# Side-chain changes in a nanobody modelled against an SprT-like protein

The site posed a problem of mixed chemistry: a largely helical surface on which nonpolar and aromatic side chains lay among charged groups and exposed backbone. A binder had to cover the former while finding partners for the latter. The target was an SprT-like domain-containing protein from Gammaproteobacteria, possibly a single domain of it, and the binder was a nanobody. All structures and binding outcomes were predicted, not measured.

Target sequence: MKLNDFEVLVSKPVYEKLVVEYGFLKQWRIDFDHAKKRAGMCQLEGKKISLSRHHISQNSVEMVTDTLLHEYAHAIAFELYQERGHGIVWQKIALTIGAKPKATGRFNLPDAPWALVHQCPKSKNIELLAYRYRRNKKITQFFLIGKPETKGELQYLSRDEYEAHLFLKSQTS

Starting nanobody: QVQLVESGGGLVQVGGSLRLSCVVSGSDISKNYIGWYRQAPGKRREMVADILPNGALIYAGSVKGRFTISRDNAKKTSYLQMNNVKPEDTGVYYCRLVRATEYWGQGTQVTVSS

Computed backbone of the complex, before any changes:
Amino acid sequence: MKLNDFEVLVSKPVYEKLVVEYGFLKQWRIDFDHAKKRAGMCQLEGKKISLSRHHISQNSVEMVTDTLLHEYAHAIAFELYQERGHGIVWQKIALTIGAKPKATGRFNLPDAPWALVHQCPKSKNIELLAYRYRRNKKITQFFLIGKPETKGELQYLSRDEYEAHLFLKSQTS
Amino acid sequence: QVQLVESGGGLVQVGGSLRLSCVVSGSDISKNYIGWYRQAPGKRREMVADILPNGALIYAGSVKGRFTISRDNAKKTSYLQMNNVKPEDTGVYYCRLVRATEYWGQGTQVTVSS
């Protein structure tokens, strides 16, 4: 994509969405560089995100958007937790803001963040069906195989909260 | 106006358990950062545990496996279950909500005695 298209199609929409929830991003700036092997960089002390002109010019709006969200995830991890690098804090923030939890290279992914469950409407008991990286927005249209009366009884919970709740429940029973 | 009120602090014996509560008024907590920080005498305030907007959990390494953060979104309350407490867990525990800006409670004292 062209650099002039970057501001309108990527930078402004991403910033306007994030700054509502992350007001400290008002202090951050985007700059460009000529790196050929690095797509972006986050300069934490300077509150600056640098993006490669080569990466922007050679990639789709979607890929450039993901790169910018990756760098904003570093900014957020630093501002809220004083965390650096691509560790578990960064990965969880990346998932929260809609970035892929990968650097341009390879790293370990966090566990799948969603627990797909069935909750009995009467007893309120929760049965784990699977862990998922993505939620199905039409989940209320699905039901357990062989049990069409369960339509609308499937839902997603945060995996971490689901497992914490089970742990706490097991200690009080 | 957003307000955070911590409770449940006090004296606890080494190896014991304590549950902290943070009641939030003036805001929902279900899609926000809600968590716990602590400050020991002479130390910086540090993150203990946090719940991210998508429900992911983060723990400080020093409390992982001993402390469990949770919330009840209907009650707008966050909980910190502190198990197997150690002397180094002594400090003032603060609740934090991130919603555009940071909101902090006034803190609750936790003192671990041998």

Residues were numbered sequentially along each chain, without an antibody numbering scheme. In the starting model, the nanobody's Y33, M47, D50, I58 and V98 gathered around target L80 and Y81. CDR2 ran past target K92, T96 and D160, while CDR3 met the backbone of target E21 and G23. Each design was made from the running best and compared with it.

## The CDR3 loop

The first design carried A100G in CDR3, and predicted binding favored it over the starting nanobody. Alanine had formed backbone-to-backbone hydrogen bonds with target E21 and G23, and glycine kept them. The contacts therefore did not explain the gain, although glycine's flexibility may have eased the local geometry. A100G was carried forward.

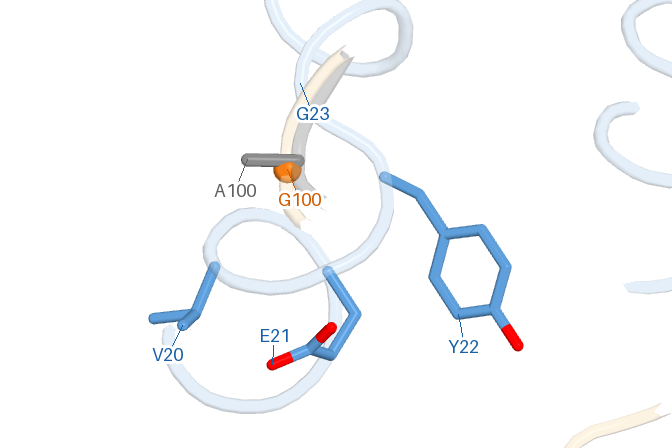
A100G near target V20, E21, Y22 and G23, with the old side chain in gray, the new in orange and target residues in blue. Each close-up shows one of several predicted models, with close polar atoms joined by dashes; some don't hold up in repeat predictions, and the text doesn't count them.

With T101N at the next position, the nanobody was predicted to perform on a par with the running best. Neither threonine nor asparagine touched the target consistently, so the exchange had little to act on. A hydrogen bond elsewhere, from framework N83 to target Q171, disappeared without evident cost. T101 was retained.

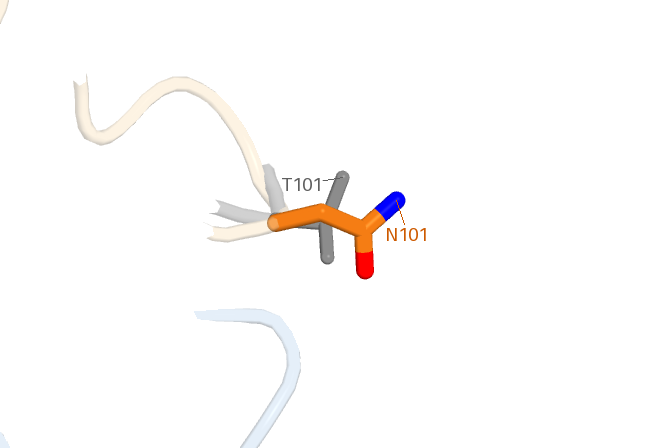
T101N, with no target residue close enough to be drawn.

## CDR2 and the adjoining strands

When P53D was introduced into CDR2, the computed verdict for binding was severe impairment. Proline had rested against target T96, whereas the aspartate variant could not be placed reliably on the target. The change removed a nonpolar ring that restricts the backbone, and either its surface or its stiffness may have mattered.

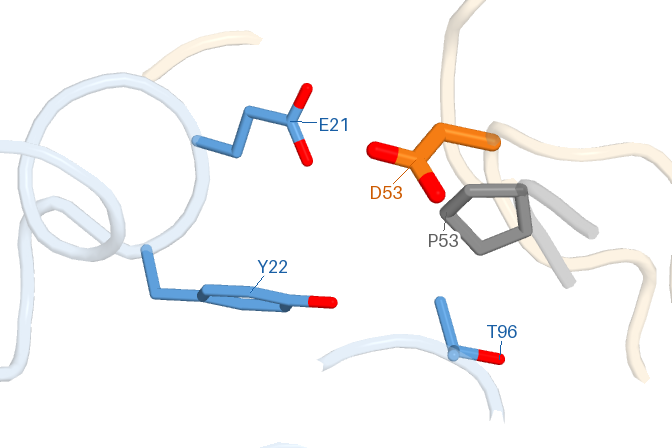
P53D near target E21, Y22 and T96.

Between P53N and the running best, the predicted advantage lay heavily with the running best. The model again offered no trustworthy pose in place of the proline's contact with target T96. Asparagine resembles aspartate but is neutral, so negative charge alone was unlikely to explain the previous result. P53 stayed.

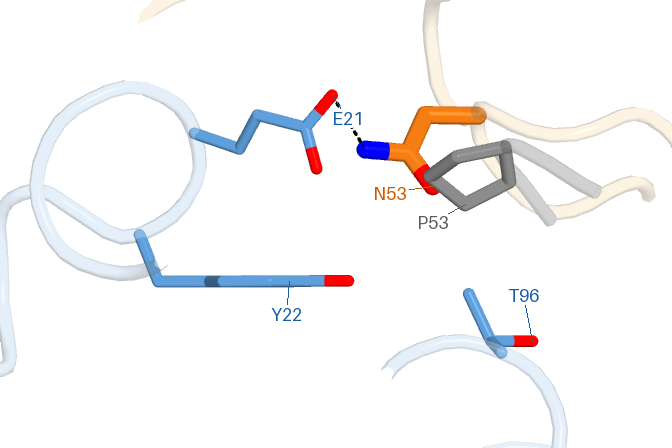
P53N near target E21, Y22 and T96.

The design combining D50W and L57E in CDR2 was expected to bind far worse than the running best, and its position on the target was uncertain. D50 had touched and hydrogen-bonded to target Y81. L57 had lain against target D160 and E161, with backbone hydrogen bonds to K92 and D160. Tryptophan could have crowded Y81, and glutamate could have been repelled by the acidic pair, but the two effects were not separable. Neither change was kept.

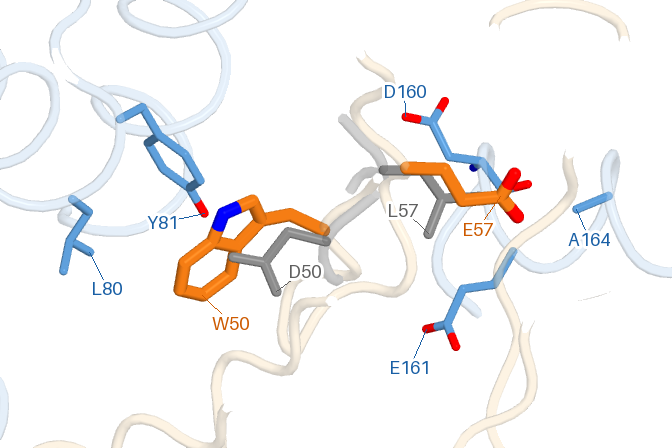
L57E and D50W laid onto the earlier design's pose, with target L80, Y81, D160, E161 and A164.

Introducing G55L in CDR2 together with G100Q in CDR3 greatly impaired predicted binding and left no dependable model of the complex. Both glycines had bonded through their backbones, G55 to target S158 and G100 to target E21 and G23. Glycine can adopt turns and fit spaces that leucine cannot, which may have mattered at position 55, though glutamine could also have contributed. Both changes were dropped.

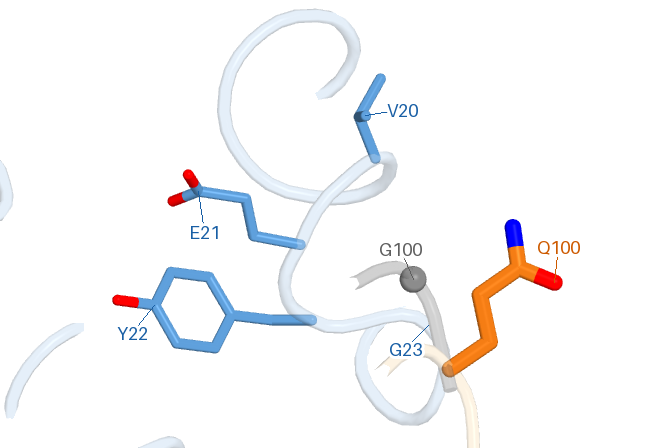
G100Q near target V20, E21, Y22 and G23.

For I58V in CDR2, the computed advantage went to the running best. Isoleucine had reached both Y81 and V89 of the target, while valine, shorter by one carbon, reached only Y81. The lost nonpolar contact was the likely cost, and I58 was retained.

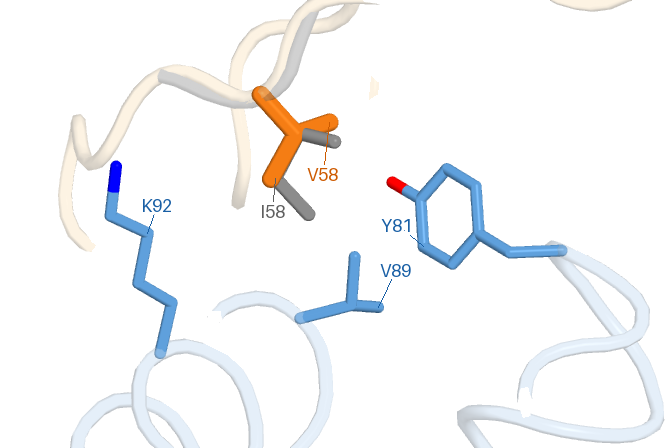
I58V near target Y81, V89 and K92.

## The surfaces around target K92 and K26

The design with A56S in CDR2 and G100Y in CDR3 was predicted to outperform the running best. Serine lay against target K92, as alanine had. Tyrosine preserved the backbone hydrogen bonds to target E21 and G23, added packing against V20, G23 and K26, and hydrogen-bonded to K26. An aromatic ring bearing a hydroxyl suits lysine, with its hydrocarbon stem and polar tip. This comparison alone could not divide the credit, and both changes were carried forward.

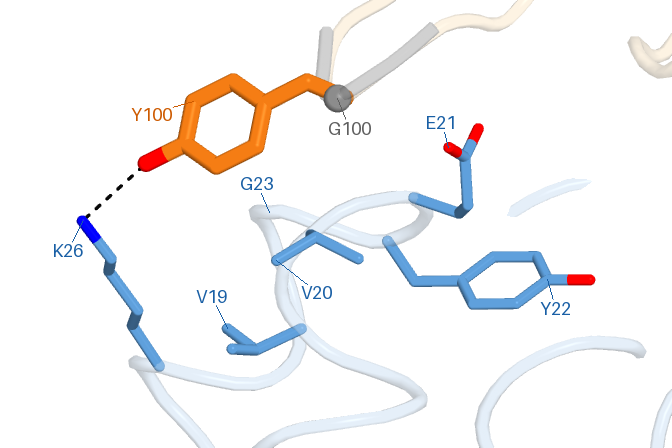
G100Y near target V19, V20, E21, Y22, G23 and K26.

When Y100A was introduced, with S56 left in place, modelled binding was impaired. The backbone bonds to target E21 and G23 survived, but the packing on V20, G23 and K26 and the hydrogen bond to K26 were lost. This isolated a benefit of tyrosine over alanine, probably from those extra contacts, while leaving the value of S56 unknown. Y100 was kept.

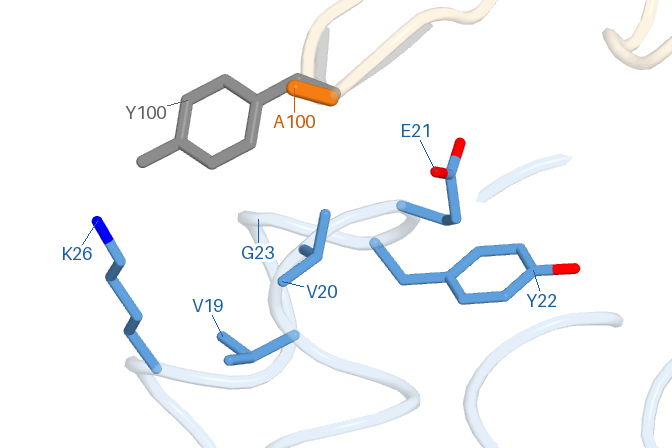
Y100A near target V19, V20, E21, Y22, G23 and K26.

## The loops around target L80 and S158

For Y33F in CDR1 paired with G55I in CDR2, the prediction strongly favored the running best, and no credible pose emerged. Y33 had contacted target Y22, L80 and Y81 and hydrogen-bonded to Y22, a bond for which phenylalanine lacks the hydroxyl. Isoleucine placed a branched side chain where the glycine backbone had met target S158. The result resembled that of the design containing G55L, casting suspicion on bulk at position 55, but neither design isolated it. Both changes were discarded.

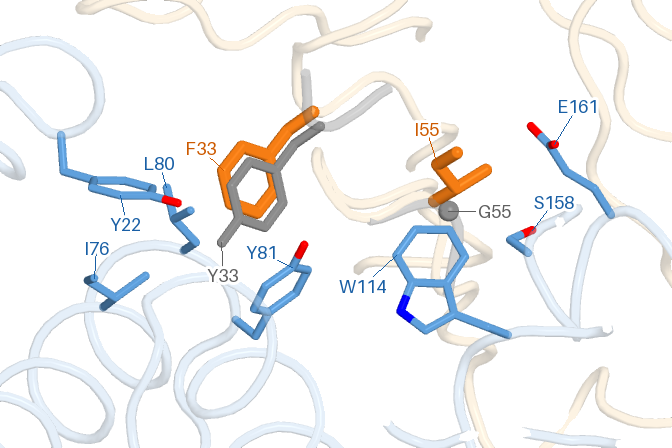
Y33F and G55I with target Y22, I76, L80, Y81, W114, S158 and E161.

The E102Q form, altered in CDR3, performed better than the running best in the prediction. Glutamate had only grazed target L80, whereas glutamine settled against it. A neutral amide is less costly to shield from water than a carboxylate, and it may also have avoided repulsion from the neighboring target E79. E102Q was carried forward.

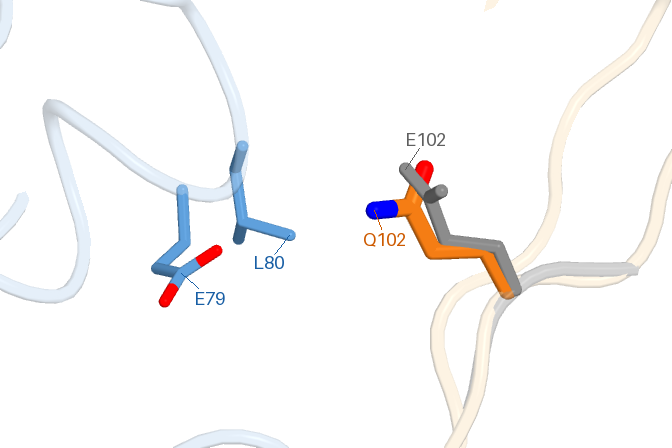
E102Q near target E79 and L80.

## CDR2 along the target helix bearing K92 and T96

Introducing P53M and I58N in CDR2 brought a large predicted loss of binding, with no reliable placement of the nanobody. Flexible methionine replaced the proline ring on target T96, and polar asparagine replaced the isoleucine spanning target Y81 and V89. Both positions had already proved sensitive, so either change could have been responsible. Neither was adopted.

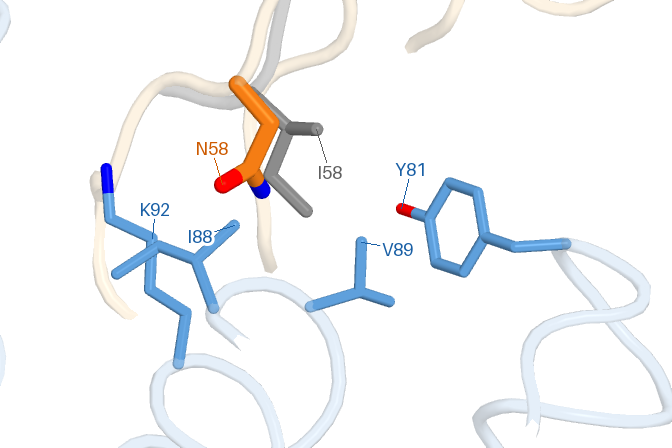
I58N laid onto the earlier design's pose, with target Y81, I88, V89 and K92.

With S56K in CDR2, the computed advantage fell to the running best by a wide margin. In the running best, serine made only glancing contact with target K92, P113, S158 and D160, and the lysine variant yielded no convincing pose. Since alanine and serine had both been accommodated, a long cationic side chain may have been too large for the space or repelled by K92. S56 stayed.

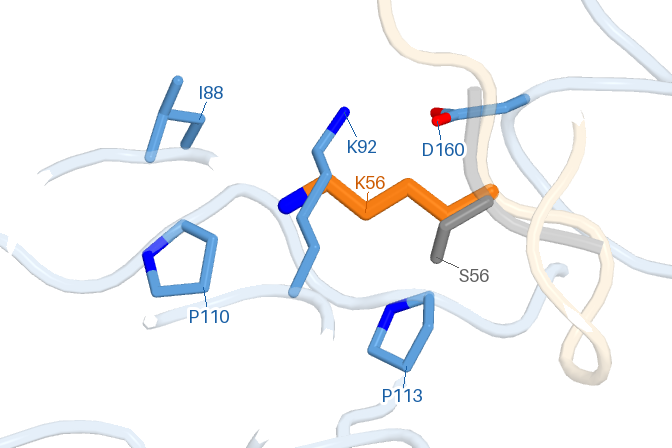
S56K laid onto the earlier design's pose, with target I88, K92, P110, P113 and D160.

The design carrying P53F and N54Q in CDR2 was predicted to bind much worse than the running best, and its docking was unresolved. P53 had touched target T96, while N54 had hydrogen-bonded to T96 and lain against both T96 and W114. Phenylalanine added bulk and glutamine moved the amide outward, so either could have disturbed this close fit. Neither change was kept.

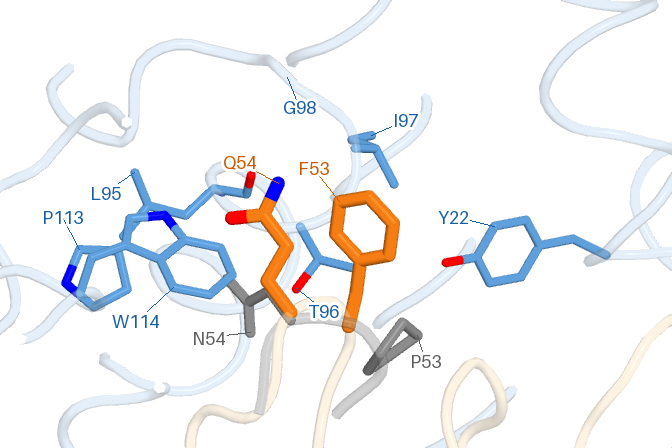
N54Q and P53F laid onto the earlier design's pose, with target Y22, L95, T96, I97, G98, P113 and W114.

When N54D was introduced alone, the predicted verdict was impairment. Aspartate kept the hydrogen bond to target T96 and the contact with W114 but no longer packed against T96. Because the two side chains are nearly alike in shape, the penalty may have come from partly burying a charge beside the tryptophan. N54 was retained.

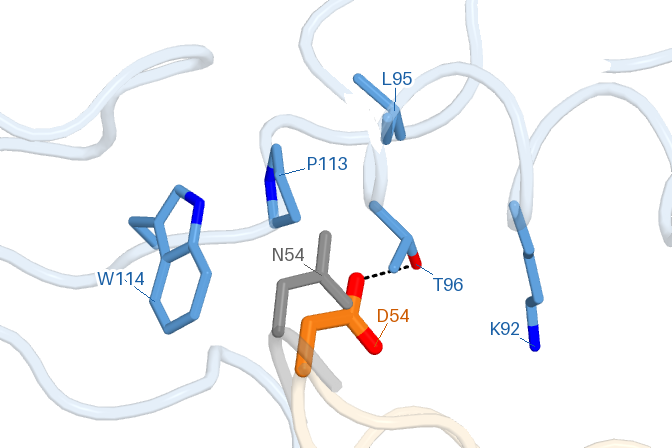
N54D near target K92, L95, T96, P113 and W114.

## The assembled interface

The best design overall differed from the start by A56S, A100Y and E102Q. Its interface was modelled with confidence, and its predicted binding was far better than that of the starting nanobody.

Final nanobody: QVQLVESGGGLVQVGGSLRLSCVVSGSDISKNYIGWYRQAPGKRREMVADILPNGSLIYAGSVKGRFTISRDNAKKTSYLQMNNVKPEDTGVYYCRLVRYTQYWGQGTQVTVSS

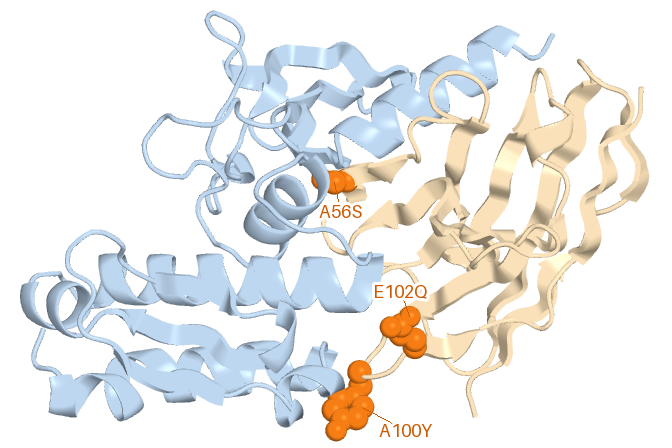
The whole final complex, with the target in pale blue, the nanobody in pale orange and side chains that differ from the start as orange spheres.

## What the target wanted from a binder

The predictions favored a nanobody that enclosed target L80 and Y81. Y33, M47, I58 and V98 supplied aromatic or nonpolar surface, D50 hydrogen-bonded to Y81, and Y37 and R96 bonded to the L80 backbone. Of these nanobody residues, only I58 was tested alone, and it needed its full length to reach target V89. Framework contacts, including the salt bridge from R71 to target E161, were present but untested.

In CDR2, the models favored proline at 53, neutral asparagine at 54 and a small residue at 56. G55 and L57 supplied backbone hydrogen bonds and appeared safest left intact, although they were replaced only in paired changes. In CDR3, the preferred residues were tyrosine at 100, reaching target K26 while keeping the backbone bonds to E21 and G23, and neutral glutamine at 102 against target L80. Position 101 accepted threonine or asparagine equally.

The predictions argued against replacing the nanobody's P53, shortening I58, placing lysine at 56, putting negative charge at 54 or 102 and, less certainly, adding bulk at 55.